Translation initiation factor IF-3 from Bacteria, the target here, helps the small ribosomal subunit begin protein synthesis at the correct start codon. The sequence shown may be only one domain of it. The binder is a nanobody, a single antibody domain that reaches its target mainly through three loops: CDR1, CDR2 and CDR3. The site combines one side of a helix with the loop that follows it, neighboring strand residues, and another loop rich in proline. It is strongly charged, with acidic and basic side chains close together and small nonpolar patches between them. All structures and affinity changes described here come from computation; none has been measured in an experiment.

Target sequence: MCKIMDYGKYKFEQKKKEKEAKKKQRAKMQNVKEIKFRVKIEDHDYRTKVKHIREFIEDGDKVKVWIWFRGRENVHPEIGERLAHRIIEDLSDIAKVEKPPKKEGRNMIFTLVPKQ
Starting nanobody sequence: QVQLVETGGGLVQTGGSLRLSCKASGRTFIVVLMGWFRQAPGKERDFVAKIFSGGRKTTYADSVKGRFTISRDNASNMVYLLMNNLKPEDTAVYYCAASVSGSDDATEPEDYDYWGQGTQVTVSS

Predicted complex (target, then binder):
């Protein structure tokens, strides 16, 4: 009776279990937090957001950083590049860059991960 | 994607000064850390100094602290190494290097993604 039971169904269920286990493992390995900065962010708000990034990185999370441009600022990507590099420099004791700064529409985006 | 060109090497007497320059071109905005290394004949490529693209964090090898200064000009994509009080043991080929992922721990050649061709510095007795 067990021998006649559908071996194909058994194999299908095993493959399904393996896919679910791999999916759960990937989810555990990838906690991604997102934080947005205005390109002309003021110092107090800057310090608050960098503190949050630091906490996320110390928890082992990946952080996706968005720098948002308003109006005519969008024709001056160098402002966002300076801000991105300042953030990276301020966090270089605990983080490294996974994805370098890239301008996409009205945003500049980069990704930080724990340096270890 | 990023090209680095060193200039400013040459012959100088002990106690003299020299300023090296490194011009970065191409996709320079991906570079977060720039550094200088040096290689004496028969030796490995050794760390000298590094500076983050924000311009505030610098690190120096112990052998050059107080004598060398790394700086940068973001407007021109230039990094400089001002070398004062030069000694014969500073004789080497000096290389500019760039990292796209850099952290405070980046003091090994393997931590850097792009390299210049080098400029010779010779310090005579």
């Amino acid at each position: 009776m067990c021998k006649i039971m559908d071996y194909g169904k058994y194999k299908f269920e095993q493959k399904k279990k393996e896919k679910e286990a791999k999916k759960k493992q990937r989810a555990k390995m990838q906690n991604v937090k997102e934080i947005k900065f205005r390109v002309k962010i003021e110092d107090h708000d800057y310090r608050t957001k960098v503190k949050h990034i630091r906490e996320f990185i110390e928890d082992g999370d990946k952080v996706k950083v968005w720098i948002w441009f308003r109006g005519r600022e969008n024709v001056h990507p160098e402002i966002g590049e300076r801000l991105a590099h300042r953030i990276i420099e301020d966090l270089s004791d605990i983080a490294k860059v996974e994805k370098p700064p890239k301008k996409e529409g009205r945003n500049m985006i980069f990704t930080l991960v724990p340096k270890q | 994607q990023v090209q680095l060109v060193e200039t400013g090497g040459g012959l100088v007497q002990t106690g003299g000064s020299l300023r090296l320059s490194c011009k970065a071109s191409g996709r320079t905005f991906i570079v977060v850390l720039m550094g200088w290394f040096r290689q004496a004949p028969g030796k490995e490529r050794d760390f000298v100094a590094k500076i983050f693209s924000g311009g505030r964090k610098t690190t120096y090898a112990d052998s050059v602290k107080g004598r060398f200064t790394i700086s940068r000009d973001n407007a021109s994509n230039m990094v400089y190494l001002l070398m004062n009080n030069l000694k014969p043991e500073d004789t080497a080929v000096y290389y500019c290097a760039a990292s796209v992922s850099g952290s405070d721990d980046a003091t090994e050649p393997e931590d850097y993604d792009y390299w210049g061709q080098g400029t010779q510095v010779t310090v005579s007795s």

Residues are numbered sequentially along each chain, so nanobody numbers may differ from standard antibody schemes. On the target, the helix supplies E81, H85, R86, I88 and E89, and the next loop S92 and D93. The strands add A95, K96, V97 and K102, while P100, P101 and K115 lie in loops. In the starting model, the binder's CDR1 lies near E81, H85, I88 and the prolines, CDR2 covers H85 and E89, and CDR3 runs along S92, D93, V97 and K115. This starting design is the first baseline.

The first variant carries two substitutions, F52S in CDR2 and D104N in CDR3. In the baseline, F52 rests against the target's E89 and S92. D104 touches S92 and D93, hydrogen-bonds to S92, and also pairs with S92 backbone to backbone. The double variant is expected to reduce affinity sharply, so the baseline stays. The model cannot place it reliably, which leaves no new contacts to read. Both substitutions remove something, an aromatic ring in one case and a negative charge in the other, and this variant cannot separate them.

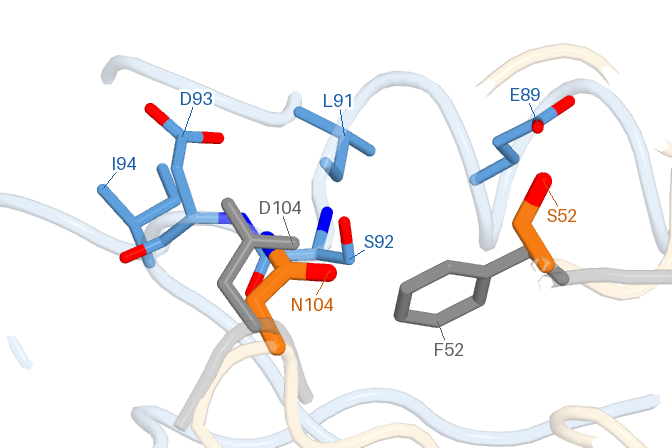
Close-up of F52S and D104N, the variant laid onto the earlier design's pose, with old side chains gray, new ones orange and the target's E89, S92 and D93 among the residues in blue. Each close-up shows one of several predicted models, with close polar atoms joined by dashes; the text counts only contacts that most of the models share.

The next variant tests D104N alone, with F52 intact. The residue replaced is the same aspartate that bonds to the target's S92 and touches D93. On its own, D104N is expected to reduce affinity by a large margin, and the baseline is kept. Again the binder has no dependable placement. Asparagine is close to aspartate in size but carries no charge, so the negative charge itself probably matters here. D104N is therefore enough to cause a large predicted loss, while the effect of F52S remains unknown.

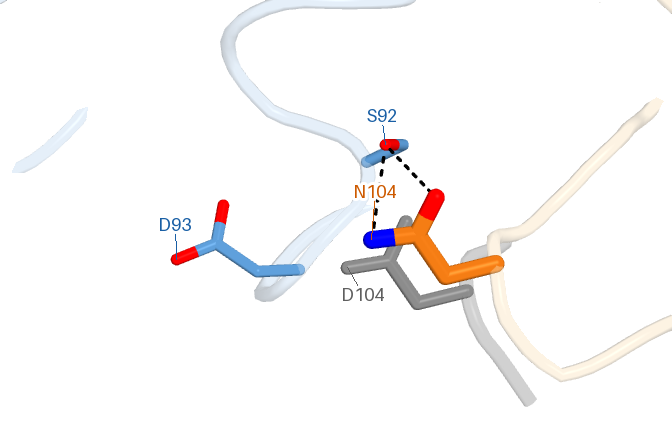
Close-up of D104N with the target's S92 and D93.

K57R exchanges one positively charged CDR2 side chain for another. K57 lies against the target's E89 and hydrogen-bonds to it twice, once through its own backbone and once from its side chain to E89's backbone. It also hydrogen-bonds to S92. The variant is expected to reduce affinity, plainly but not drastically, and is not carried forward. R57 keeps its backbone bond to E89 and its bond to S92, but loses the side-chain bond to E89's backbone. Nearby, the binder's D104 gives up its side-chain bond to S92 and forms a salt bridge with the target's K115. Charge alone does not seem to be enough; the bulkier arginine may fit this spot less well.

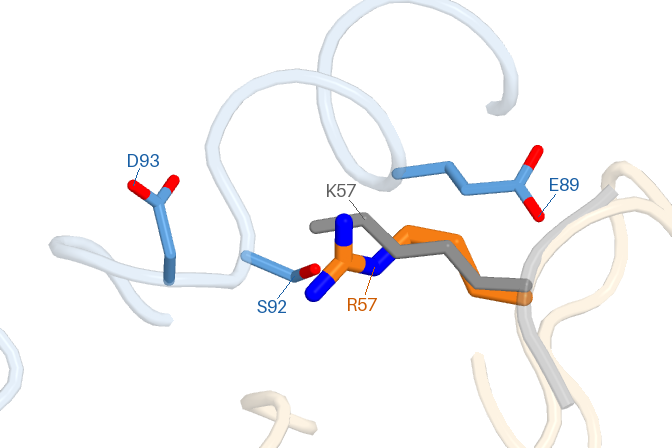
Close-up of K57R with the target's E89, S92 and D93.

S53A, also in CDR2, replaces a small polar residue with a small nonpolar one. S53 touches the target's H85 and hydrogen-bonds to it. This variant is expected to enhance affinity, and it becomes the new baseline. A53 still rests on H85, now without the hydrogen bond. The likely reading is that this bond is worth little in the model, and that a nonpolar methyl group suits the contact better than a hydroxyl.

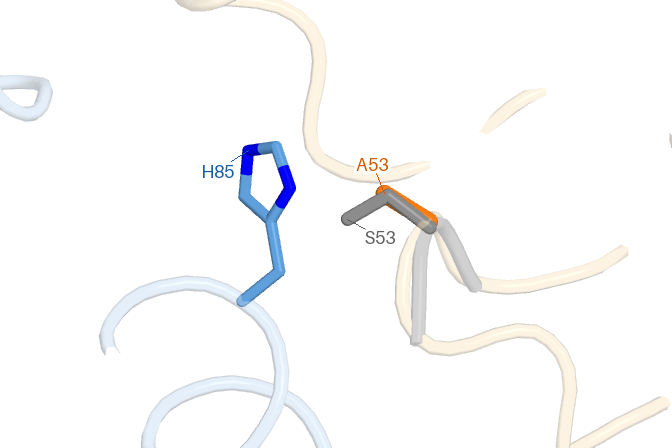
Close-up of S53A with the target's H85.

Two substitutions come together next: F29L in CDR1 and G102Q in CDR3. F29 lies against the target's E81 and bonds through its backbone to H85, while G102 makes only light contact with A95, K96 and V97. The pair is expected to reduce affinity, so the S53A design remains the baseline. L29 keeps the backbone bond and touches E81, P101 and M108, while Q102 only brushes K96. Position 29 has gained neighbors, so the contacts do not explain the loss, and neither substitution can be singled out.

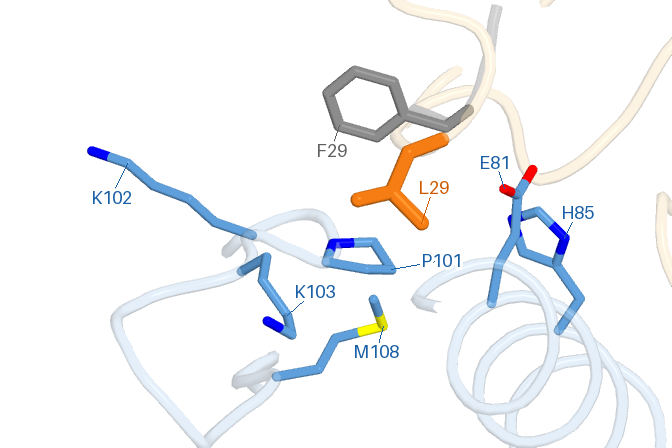
Close-up of F29L with the target's E81, H85, P101 and M108 among the residues drawn.

G54A adds a single methyl group in CDR2. The glycine has only slight contact with the target's H85 and E89. The variant is expected to enhance affinity and is carried forward, so the baseline now holds both A53 and A54. A54 sits firmly against H85 and E89. A small nonpolar side chain probably fills space that glycine leaves open.

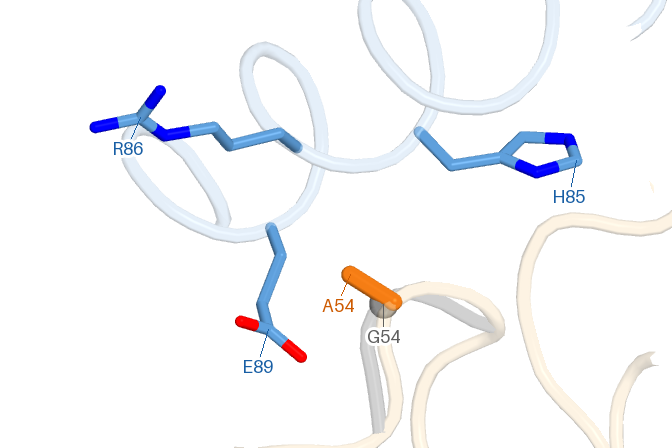
Close-up of G54A with the target's H85, R86 and E89.

The following variant pairs F52Y in CDR2 with G102D in CDR3. F52 lies on the target's E89 and S92; G102 has faint contact with A95 and K96. Together they are expected to reduce affinity greatly, and the baseline does not change. The model finds no trustworthy position for the variant. Tyrosine keeps the aromatic ring and adds a hydroxyl, while aspartate brings a negative charge near the basic K96. Neither fact accounts for the loss, and the two effects cannot be separated.

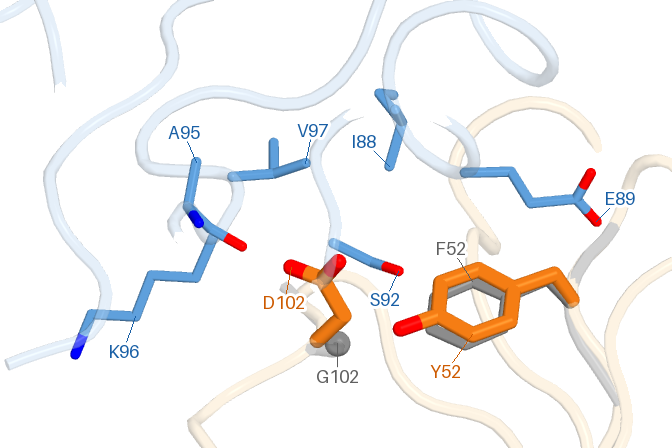
Close-up of F52Y and G102D, the variant laid onto the earlier design's pose, with the target's E89, S92, A95 and K96 among the residues drawn.

A54P and G55N alter neighboring residues in CDR2. A54 rests on the target's H85 and E89, and G55 bonds to E89 through its backbone. For this pair too, affinity is expected to be reduced by a wide margin, and the variant is set aside. No reliable interface emerges. Proline is rigid and glycine unusually flexible, so the two changes may disturb the loop shape that supports these contacts, though the variant does not show which one matters more.

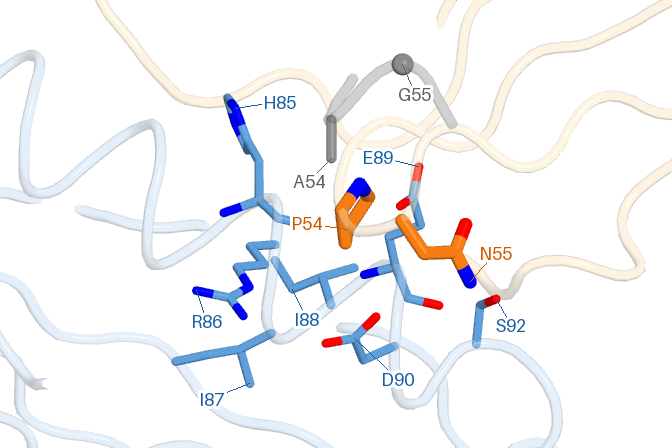
Close-up of A54P and G55N, the variant laid onto the earlier design's pose, with the target's H85, R86, E89 and S92 among the residues drawn.

The same two positions change again with A54G and G55F. One restores the original glycine, giving up A54's contact with the target's H85 and E89; the other puts a large aromatic ring where G55 makes its backbone bond to E89. The variant is expected to reduce affinity severely, so A54 and G55 stay. G54 now touches H85, R86 and E89 only lightly, while F55 keeps the backbone bond and lies against R86, E89 and D90. Contact has been added, yet a bulky nonpolar ring is probably a poor match for such charged surroundings.

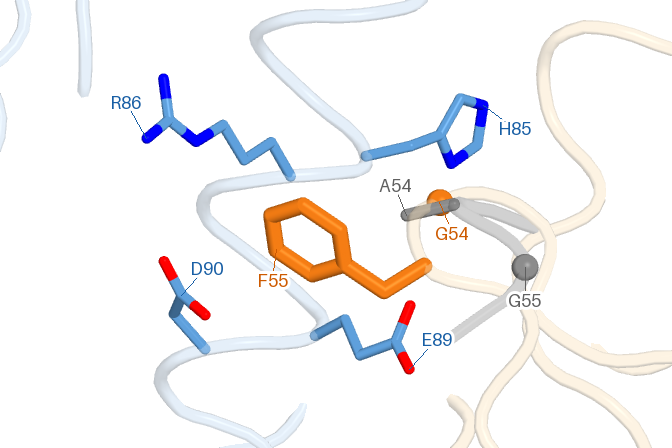
Close-up of A54G and G55F with the target's H85, R86, E89 and D90.

Four substitutions enter at once: F29S in CDR1, G55V and R56L in CDR2, and S103N in CDR3. F29 touches the target's E81 and P101 and bonds through its backbone to H85. G55 and R56 each make a backbone bond to E89, which R56 also touches, and S103 rests on K115. This combination is expected to reduce affinity heavily, and the baseline is retained. Its binding position is too uncertain to interpret. R56L removes a positive charge beside the acidic E89, which may contribute, but nothing here isolates it.

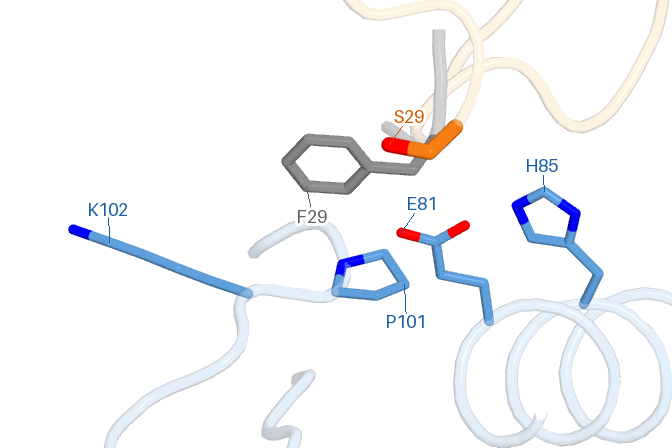
Close-up of F29S with the target's E81, H85, P101 and K102.

Another fourfold variant combines A53S and A54G in CDR2 with S101T and D104S in CDR3. A53 rests on the target's H85, and A54 on H85 and E89. S101 pairs with V97 backbone to backbone, and D104 holds S92 and touches D93. The variant is expected to reduce affinity substantially, in the large range, and is dropped. It has no interface clear enough to describe. D104S removes the same negative charge as D104N, which was harmful alone, so that is a plausible contributor. A53S and A54G also reverse two favorable substitutions, and the effect of S101T is hidden.

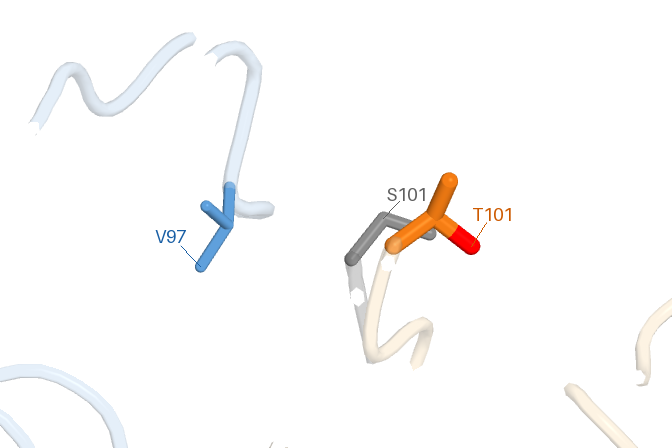
Close-up of S101T with the target's V97.

F29L, F52Y, S103E and D104E form the next variant. The residues they replace touch the target's E81 and P101 (F29), E89 and S92 (F52), K115 (S103), and S92 and D93 (D104). F29 and D104 also hydrogen-bond, to H85 and S92 respectively. The set is expected to reduce affinity drastically, leaving the baseline in place. Once more, the model offers no firm placement. D104E preserves the negative charge on a longer side chain, so size could matter at position 104, but with three other changes present this is only a possibility.

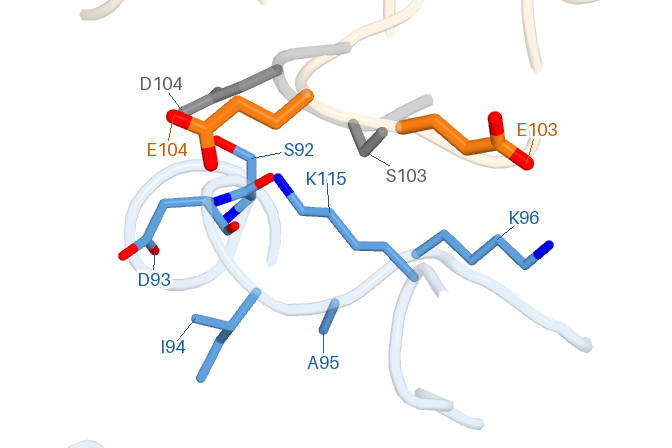
Close-up of S103E and D104E, the variant laid onto the earlier design's pose, with the target's S92, D93, K96 and K115 among the residues drawn.

V32A in CDR1 now joins S103I in CDR3. V32 makes nonpolar contact with the target's I88 and V97, and S103 lies against K115. The pair is expected to reduce affinity markedly, by a large step, and is not adopted. The binder shifts on the target. A32 retains only a trace of contact with I88, while I103 touches K96 and K115. Elsewhere, G55 loses its backbone bond to E89 and D105 its close contact with K115. The smaller alanine probably gives up useful nonpolar contact, although S103I may share responsibility.

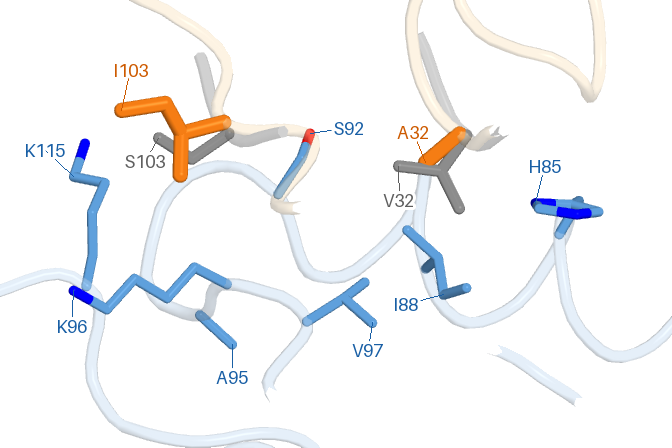
Close-up of V32A and S103I with the target's I88, K96, V97 and K115 among the residues drawn.

I30L, R56Y, K57Y and D105Y are tried together. I30 touches the target's P100, R56 and K57 hold E89, K57 also bonds to S92, and D105 forms a salt bridge with K115. The variant is expected to reduce affinity profoundly, and the baseline continues unchanged. No credible set of contacts replaces the old one. Three charged side chains become tyrosines, so lost charge pairing with E89 and K115 is a reasonable suspect, shared among changes that cannot be told apart.

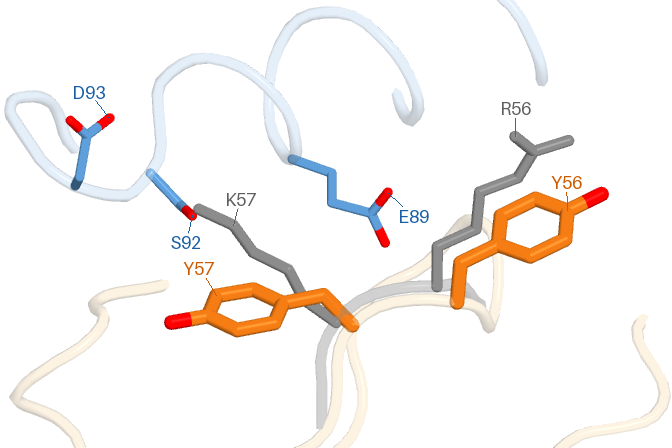
Close-up of R56Y and K57Y, the variant laid onto the earlier design's pose, with the target's E89, S92 and D93.

F29S and S101T, each seen before only in larger sets, now appear as a pair. F29 touches the target's E81 and P101 and bonds through its backbone to H85; S101 makes its backbone pairing with V97. The variant is expected to enhance affinity and becomes the new baseline. S29 keeps E81 and the backbone bond but loses P101, and T101 keeps its pairing with V97. The contacts alone do not explain the gain. A small polar serine may be more at ease than phenylalanine beside the charged E81, but the credit belongs to the pair.

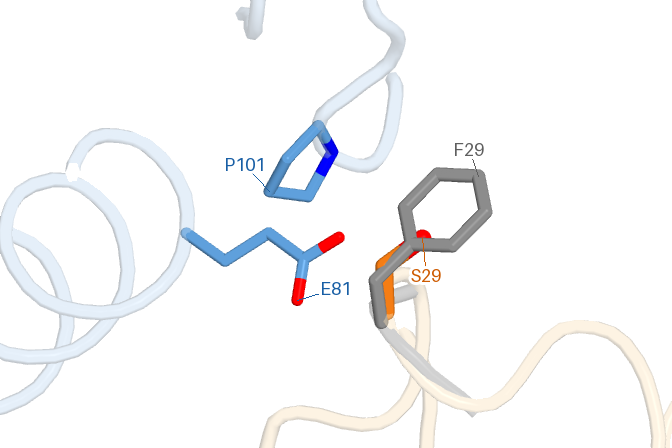
Close-up of F29S, the old binder laid onto the new pose, with the target's E81 and P101.

V100E is a single substitution in CDR3. The binder's V100 makes light contact with the target's V97 and P100. The variant is expected to reduce affinity by a large amount, and valine stays. The model gives no secure position for the binder. A negative charge is probably unwelcome beside these nonpolar neighbors, even though the original contact is slight.

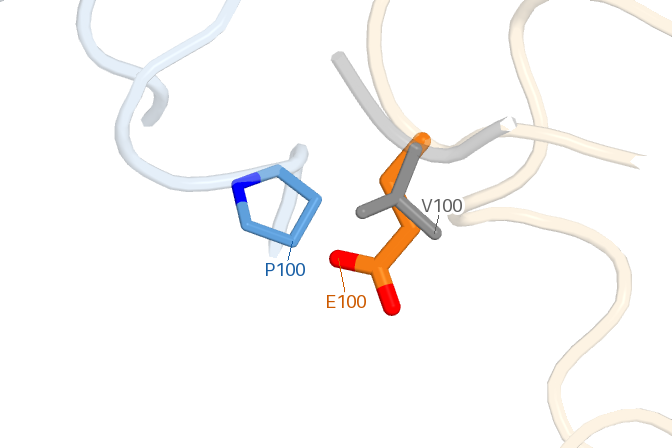
Close-up of V100E with the target's P100.

The next variant combines V31I and M34T in CDR1 with S103G and E108R in CDR3. V31 bonds to the target's H85 through its backbone, and S103 rests on K115. M34 and E108 have no lasting contact with the target. The set is expected to enhance affinity, and all four substitutions are carried into the new baseline. I31 keeps the backbone bond, while G103 only skims S92, A95 and K96. T34 and R108 remain away from the target, V32 loses V97, and D105 loses its salt bridge with K115. Contacts have been lost rather than gained, so they do not explain the improvement, and no single substitution can claim it.

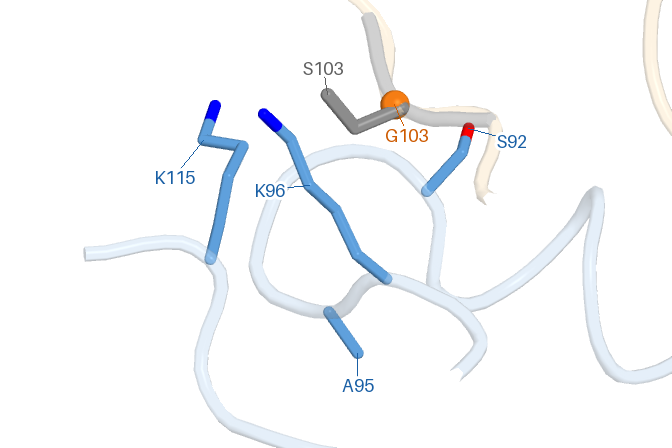
Close-up of S103G with the target's S92, A95, K96 and K115.

I31H and K57R are then placed on this baseline. I31 makes the backbone bond to the target's H85, and K57 has its bonds to E89 and S92. The pair is expected to reduce affinity, by a plain rather than a large amount, and is not kept. H31 has only glancing contact with H85 and no backbone bond. R57 again loses the side-chain bond to E89's backbone, as D104 exchanges its side-chain bond to S92 for a salt bridge with K115. V32 regains V97. K57R was unfavorable alone, so it probably contributes, while the share due to I31H is unknown.

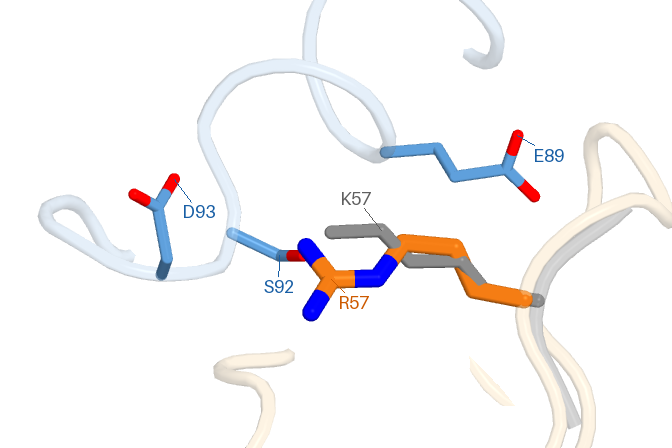
Close-up of K57R with the target's E89, S92 and D93.

The overall best is therefore the baseline that held before I31H and K57R. Relative to the start it carries F29S, V31I, M34T, S53A, G54A, S101T, S103G and E108R, and its predicted affinity is far better.

Final nanobody sequence: QVQLVETGGGLVQTGGSLRLSCKASGRTSIIVLTGWFRQAPGKERDFVAKIFAAGRKTTYADSVKGRFTISRDNASNMVYLLMNNLKPEDTAVYYCAASVTGGDDATRPEDYDYWGQGTQVTVSS

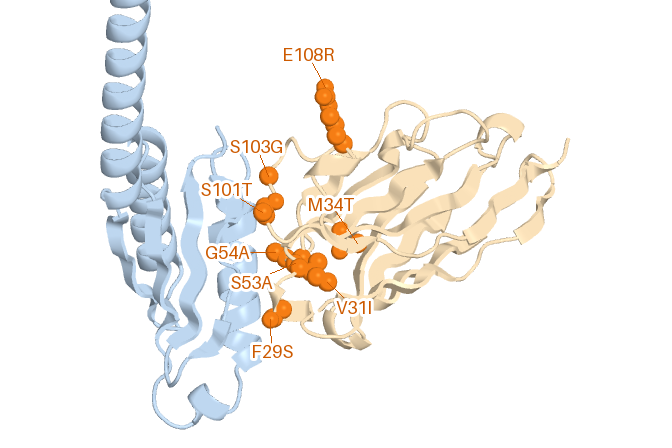
The whole final complex, with the target pale blue, the binder pale orange and the side chains that differ from the start shown as orange spheres.

What the predictions favor for this target is a binder that meets its charges precisely and keeps its nonpolar contacts small. The clearest requirement is aspartate at position 104, facing the target's S92 and D93: D104N is harmful alone, and serine and glutamate appear only in variants that fail. Lysine at 57 is next, because arginine keeps the charge but is still less favorable. Beside them, small nonpolar side chains suit positions 53 and 54 against H85 and E89, and alanine improves on the original residue at each.

Other lessons carry more doubt. Glycine at 55 looks worth keeping, since asparagine, phenylalanine and valine all occur in losing variants, but never alone. The same caution applies to phenylalanine at 52, valine at 32, and the charged R56 and D105. At 29, serine belongs to one losing set and one favorable pair, while leucine appears only in losses. At 103, glycine is part of a gain, whereas asparagine, glutamate and isoleucine accompany losses.

The things to avoid are a negative charge at position 100, near the target's V97 and P100, and the loss of negative charge at 104. Bulk at 55 and proline at 54 are also poor bets, though neither is tested alone. Finally, more contact does not always mean stronger predicted binding: some favorable variants touch the target less, and some unfavorable ones touch it more.